User: What is the target, and where does the binder sit?

Model: It is elongation factor Tu from Luteimonas, possibly just one domain of this protein, which delivers aminoacyl-tRNA to the ribosome. The binder, a nanobody, sits on a patch of strands and neighbouring loops. All structures and outcomes here are computed, with each effect judged by comparing modelled interfaces rather than by measurement.

User: Here are the sequences, numbered sequentially rather than by an antibody scheme.

Target: MRADIRACVHLRAQSEGGRRSAVFNHYRPNVRFLGTDGEAVATALCALRFDAEGPVEPGSTVAAHLKCEAPVALEDGSAFVLVEGGRDVGGGVVVLPPA

Starting nanobody: QVQLQESGGGLEQAGDSLRLSCAASGLISGILIGGWFRQAPGKEREFVAYIIVSNGRAYYTNSVKGRFTISRDNAKNTVYLQMNSLKPEDTAVYYCARSRSFGGPRVAGEYDYWGQGTQVTVSS

Computed backbone of the complex, before any changes:
Amino acid sequence: MRADIRACVHLRAQSEGGRRSAVFNHYRPNVRFLGTDGEAVATALCALRFDAEGPVEPGSTVAAHLKCEAPVALEDGSAFVLVEGGRDVGGGVVVLPPA
Amino acid sequence: QVQLQESGGGLEQAGDSLRLSCAASGLISGILIGGWFRQAPGKEREFVAYIIVSNGRAYYTNSVKGRFTISRDNAKNTVYLQMNSLKPEDTAVYYCARSRSFGGPRVAGEYDYWGQGTQVTVSS
């Protein structure tokens, strides 16, 4: 179980159904973690801290740390979707440090 | 729209190496994942490898770990599959694919764009 999860995150562009506005550190969406066949295996509310100097705009790809309110069992390369009000607004892939 | 062109397939002997290329053209902005899948005769298309375009991290199906390497050249918008220590069971049509989302990088149905496939045949 990991509390601080490193990931590569992409916010969907507004034209593709993403957010209208940028997000800041401590952005707290629901995160739907996916298994290897694409099924949802866990959902948790997670605070994102971006490796960026300012707001993160829709359409951006950025490194981030996720801090989830519930334990999530994850592997390097695990995929996830960012969800707001049932809407897919982005996603990411877990990027663990080398062993 | 995005067009993918595979190249580099062929006939090899077991133990040999082969390098596949997949060049993308068209509206390539926003592609996040490059992937390779393969389909042997009479079988479903299966995941081989994927790479995150932005950071180059790569992930593989178990049967190819240590033998295959996926890589990318972002300047050429090209993804490669280096296939070493080929085995007869690697014989398949290899398809490259690209996705605009992280929603299923090992799942063929989650990929947006596909190449036409290139045949790889490995004889014993």
């Amino acid at each position: 179980m990991r509390a601080d999860i490193r990931a590569c995150v992409h916010l969907r562009a507004q034209s593709e159904g993403g957010r209208r506005s940028a997000v800041f550190n401590h952005y707290r969406p629901n995160v739907r973690f996916l298994g290897t066949d694409g099924e949802a295996v866990a959902t948790a509310l997670c605070a994102l801290r971006f490796d960026a100097e300012g707001p993160v705009e829709p359409g951006s790809t950025v490194a981030a740390h996720l801090k989830c309110e519930a334990p999530v069992a994850l592997e390097d390369g695990s995929a996830f979707v960012l969800v707001e009000g049932g809407r897919d607004v982005g996603g990411g892939v877990v990027v663990l440090p080398p062993a | 729209q995005v067009q993918l062109q595979e190249s580099g397939g062929g006939l090899e002997q077991a133990g040999d190496s082969l390098r596949l290329s997949c060049a993308a053209s068209g509206l390539i902005s926003g592609i996040l994942i490059g992937g390779w899948f393969r389909q042997a005769p009479g079988k479903e298309r299966e995941f081989v490898a994927y790479i995150i375009v932005s950071n180059g991290r790569a992930y593989y199906t178990n049967s190819v770990k240590g033998r295959f390497t996926i890589s990318r050249d972002n300047a050429k918008n090209t993804v490669y599959l280096q296939m070493n220590s080929l085995k007869p069971e690697d014989t398949a049509v290899y398809y490259c694919a690209r996705s605009r989302s992280f929603g299923g990088p090992r799942v063929a149905g989650e990929y947006d764009y596909w190449g036409q496939g290139t045949q790889v045949t490995v004889s014993s």

What holds them together?

Model: In CDR3, F102 lies across target C8, H10 and G91 to V93. In CDR2, R57 forms a salt bridge with target D76, and CDR1 places L32 against target H10.

User: What does G103→R do in CDR3?

Model: It gives a large predicted gain and becomes the parent. Glycine only grazes target L34 and V81, whereas arginine reaches a salt bridge with D88. That pairing apparently outweighs the like charge of target R12 nearby.

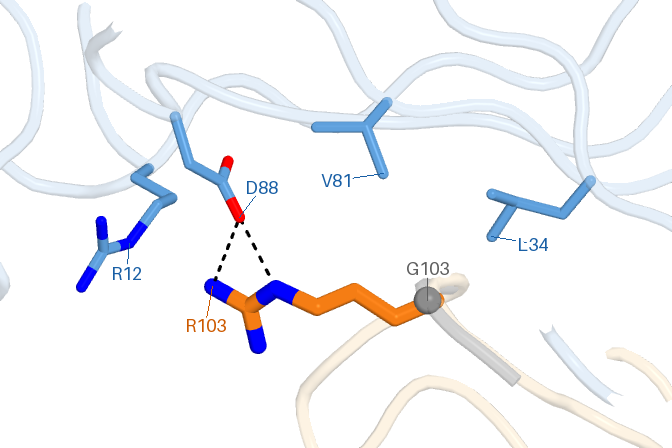
G103→R near target R12, L34, V81 and D88, with the old side chain gray, the new one orange and target residues blue. The close-ups each come from a single predicted structure, whose polar contacts are dashed; only those that persist from model to model count as bonds in the text.

User: And N55→E, in CDR2?

Model: It ranks about level, so the parent stays. Asparagine hardly meets target C8 and V95, while glutamate rests on C8 and pairs with R6. The cost of stripping water from the charges may offset the new bridge.

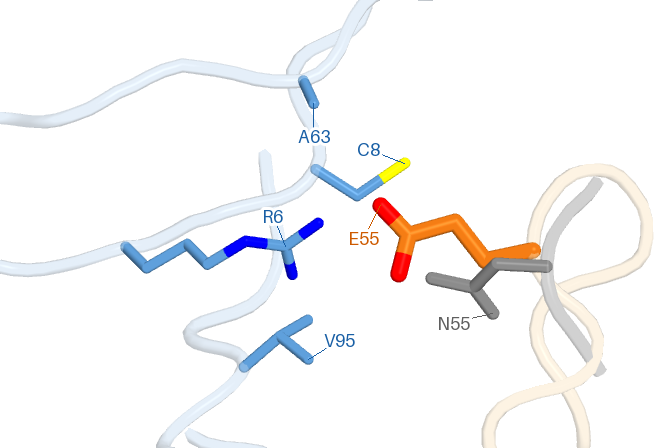
N55→E with target R6, C8, A63 and V95.

User: What about I52→L, in the same loop?

Model: There is no appreciable predicted change, and it is not kept. The two isomers both sit against target V93, offering similar hydrophobic bulk.

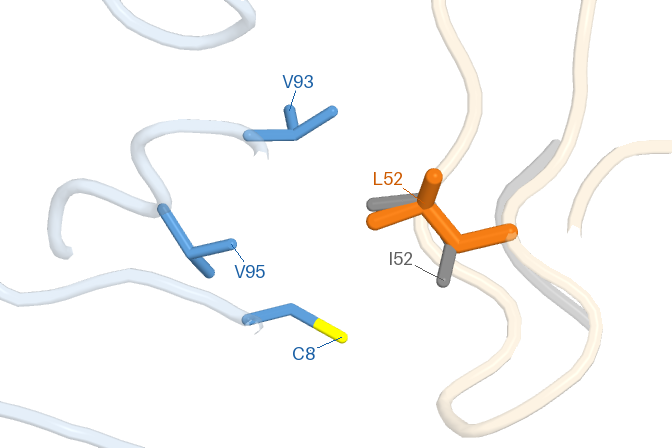
I52→L beside target C8, V93 and V95.

User: And I52→F?

Model: This variant ranks far worse. It yields no reliable binding pose, so its contacts are unknown. A rigid ring may be too bulky for the space isoleucine fills beside target V93.

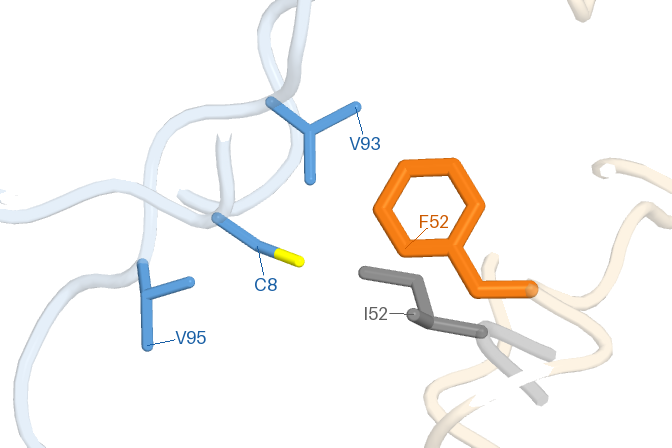
I52→F beside target C8, V93 and V95.

User: How does L32→V/S54→L/Y59→L fare, across CDR1 and CDR2?

Model: It underperforms in silico. V32 keeps target H10 and adds T61, and L54 settles against C8, T61 and V62, where serine had little contact. However, L59 gives up tyrosine's hydrogen bond to target D76 and most of its packing on D76 and G77. That could be the cost, but this variant cannot separate the substitutions.

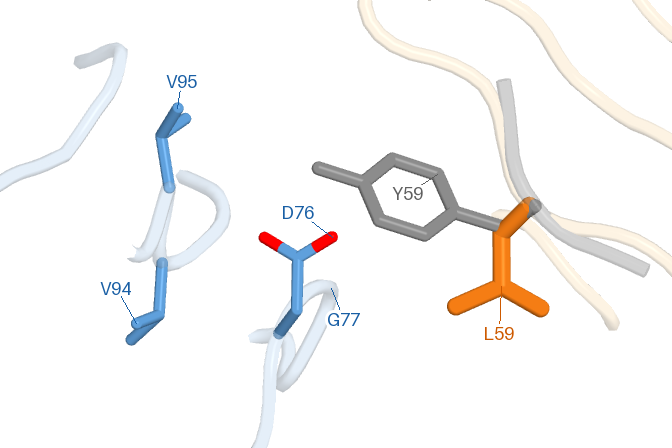
Y59→L with target D76, G77, V94 and V95.

User: Back in CDR3, what does R103→F do?

Model: It brings a large predicted loss, with no dependable pose. Phenylalanine cannot form the salt bridge to target D88, which suggests that this position needs charge more than bulk.

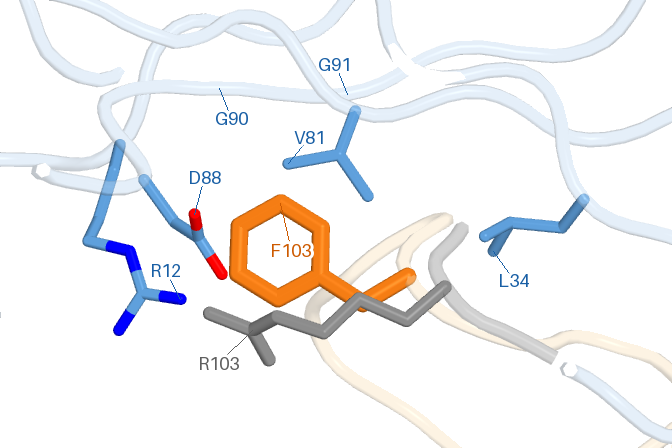
R103→F among target R12, L34, V81, D88, G90 and G91.

User: And nearby P105→F?

Model: It is predicted to impair binding severely, and the nanobody cannot be placed with confidence. Proline fits against target A79 and restrains the loop's backbone. A large ring may upset either role.

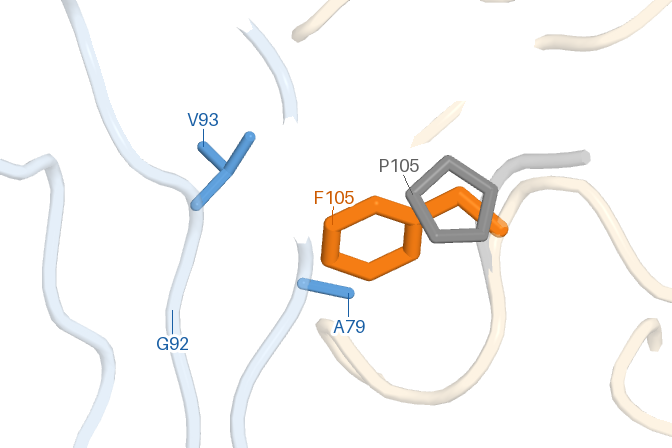
P105→F near target A79, G92 and V93.

User: What happens with Y59→E in CDR2?

Model: It ranks far below the parent and has no trustworthy pose. Tyrosine lies on target D76 and G77 and hydrogen-bonds to D76. Glutamate removes the ring and would probably be repelled by that aspartate.

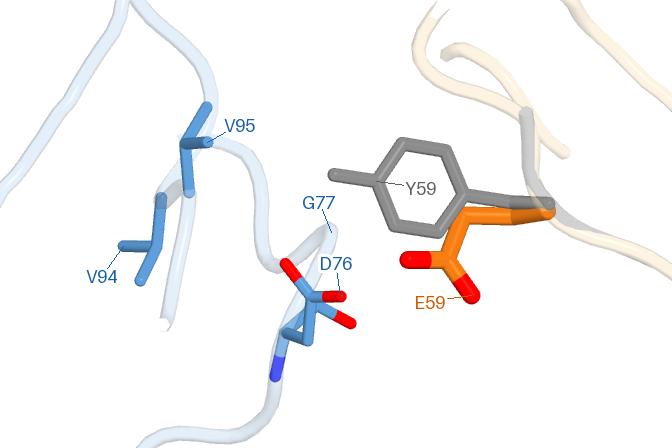
Y59→E overlaid on the parent's pose, with target D76, G77, V94 and V95.

User: And Y59→L by itself?

Model: The result is a predicted loss. Leucine retains target G77 but loses both the packing and the hydrogen bond at D76. This substitution could therefore account for the earlier triple variant's decline.

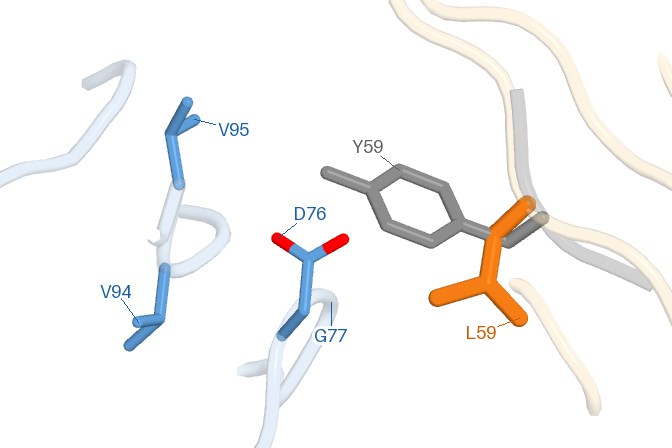
Y59→L alone, with target D76, G77, V94 and V95.

User: What about I52→L/N55→E/Y59→F, all in CDR2?

Model: This variant outperforms the parent in silico and replaces it. L52 touches target C8 as well as V93, and E55 bridges to R6 and rests on C8. F59 loses the hydrogen bond but covers target D76 and G77 and reaches V93, suggesting that the ring matters more than the hydroxyl. The first two substitutions are neutral alone and the third is never tested alone, so the credit belongs to the combination.

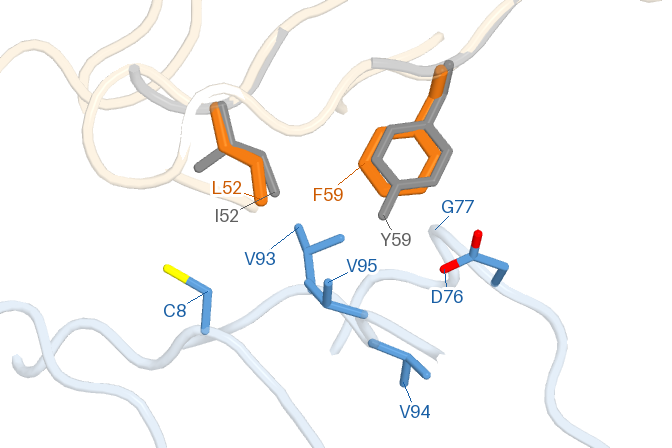
Y59→F and I52→L with target C8, D76, G77, V93, V94 and V95.

User: From there, what does L52→M do?

Model: It ranks far worse. Methionine keeps leucine's contacts with target C8 and V93 and adds V95, but the bridge from binder E55 to target R6 disappears. The longer side chain may shift the loop, though the contacts do not fully explain so large a drop.

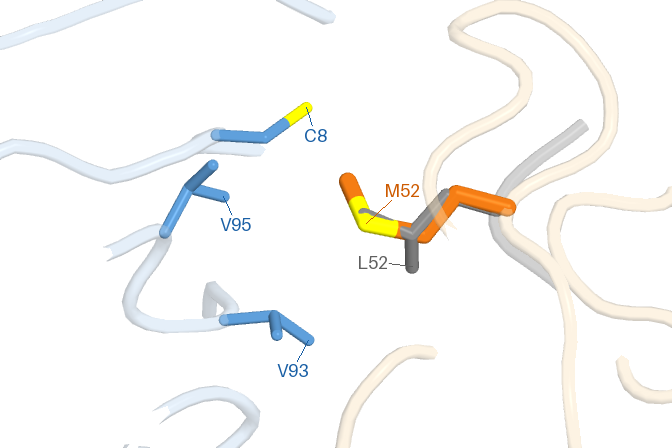
L52→M beside target C8, V93 and V95.

User: And Y50→F, at the start of CDR2?

Model: It is predicted to improve binding and becomes the parent. Tyrosine's hydroxyl bonds to the backbone of target G77. Without it, the ring leans on V93, and binder R106 bonds to G77 instead. The interface seems to gain hydrophobic packing while keeping that backbone satisfied.

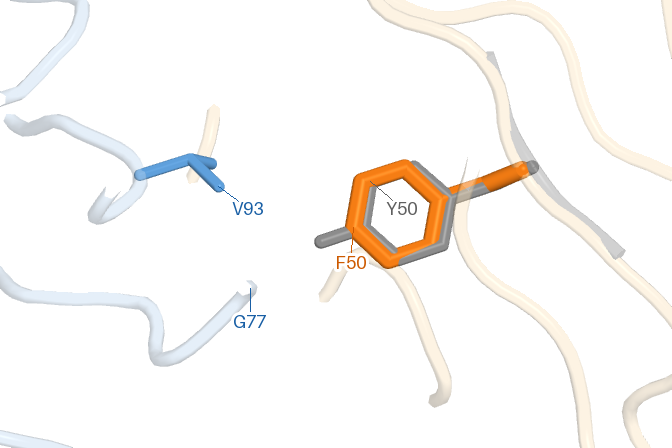
Y50→F with target G77 and V93.

User: How does P105→R do in CDR3?

Model: It underperforms badly in silico. Arginine keeps target A79, adds S78 and V93, and hydrogen-bonds to the backbones of G35 and G77. Yet binder F50 loses V93, and binder R106 loses T36 and G77. As with phenylalanine, a large side chain seems to disturb an arrangement that compact proline supports.

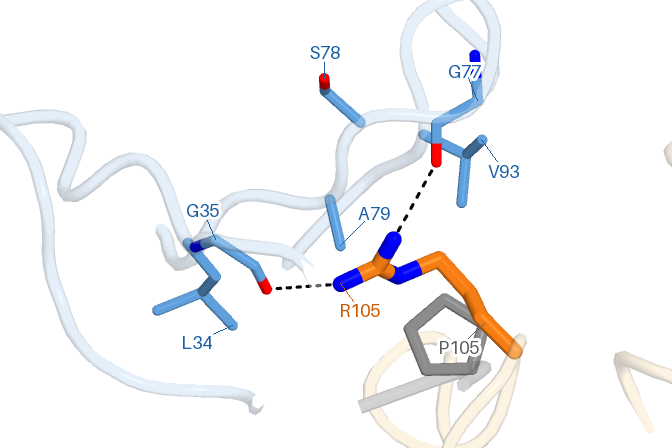
P105→R among target L34, G35, G77, S78, A79 and V93.

User: What about E55→I in CDR2?

Model: It ranks worse. Isoleucine cannot pair with target R6 and only brushes C8 and V95. The bond from binder R106 to target G77 also goes, so glutamate may help hold this parent's pose.

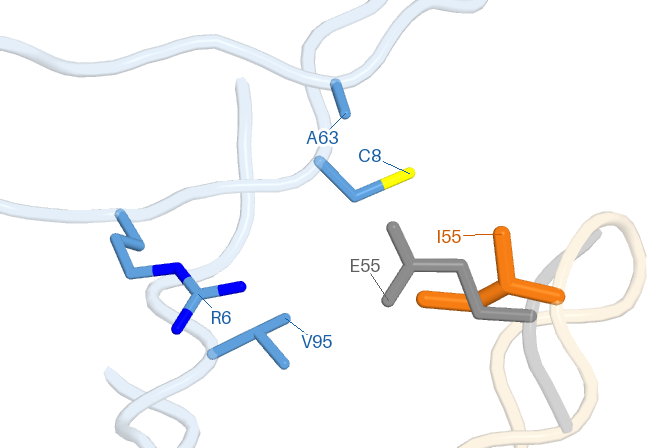
E55→I with target R6, C8, A63 and V95.

User: And F50→L/R106→Q/V107→I, spanning CDR2 and CDR3?

Model: Together they give a large predicted loss. L50 leaves target V93 and finds no lasting contact, while Q106 loses the G77 bond and scarcely reaches T36. I107 keeps target D37 and adds T36. Shortening the side chains at 50 and 106 plausibly costs more than that adds, but no substitution is isolated.

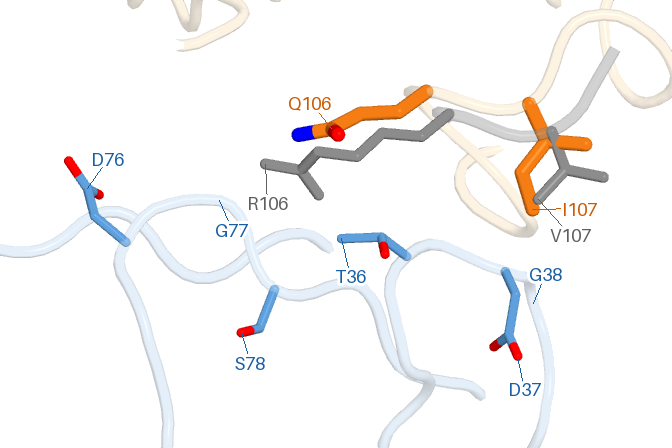
V107→I and R106→Q with target T36, D37, G38, D76, G77 and S78.

User: What does E55→W do in CDR2?

Model: It is predicted to impair binding. Tryptophan spreads over target A7, C8, A63 and V95 but forfeits the R6 salt bridge. In this parent, extra hydrophobic contact apparently cannot replace the charge pair.

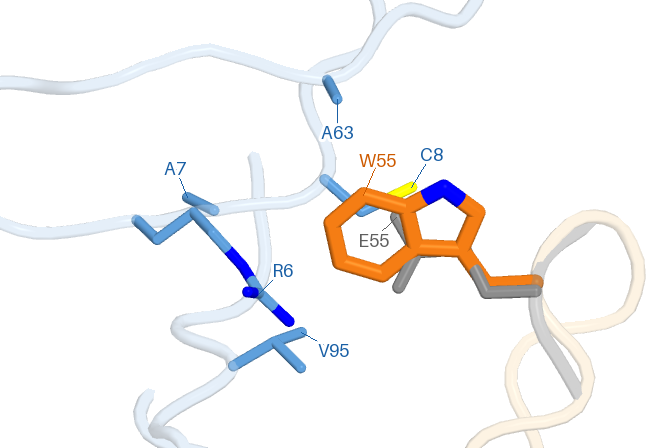
E55→W with target R6, A7, C8, A63 and V95.

User: Which design is best overall?

Model: The one carrying Y50→F/I52→L/N55→E/Y59→F/G103→R, which ranks far better than the start and has a confidently predicted interface.

Its sequence: QVQLQESGGGLEQAGDSLRLSCAASGLISGILIGGWFRQAPGKEREFVAFILVSEGRAFYTNSVKGRFTISRDNAKNTVYLQMNSLKPEDTAVYYCARSRSFRGPRVAGEYDYWGQGTQVTVSS

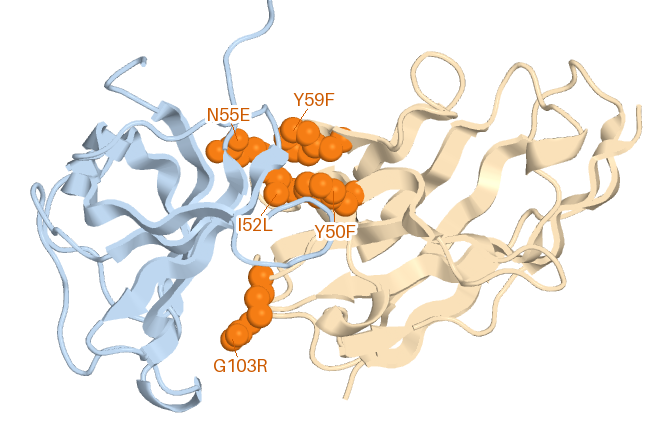
The whole final complex, with the target pale blue, the binder pale orange and side chains that differ from the start as orange spheres.

User: So what does this target want from a binder?

Model: The predictions favor a hydrophobic core around target V93, with phenylalanine at binder 50, an aromatic ring at 59 and leucine or isoleucine at 52. Binder F102 belongs to that core, though it is never varied.

Around the core they favor complementary charges: binder R103 against target D88, the largest single predicted gain, and E55 against R6, which shows its value only in the later parent. Binder R57 pairs with target D76 but is untested, and R106 bonds to the G77 backbone. Position 105 does best as proline.

They disfavor phenylalanine or methionine at binder 52, leucine or glutamate at 59, large side chains at 105, and hydrophobic replacements for the charges at 55 and 103. Added contacts are a poor trade when they displace existing ones.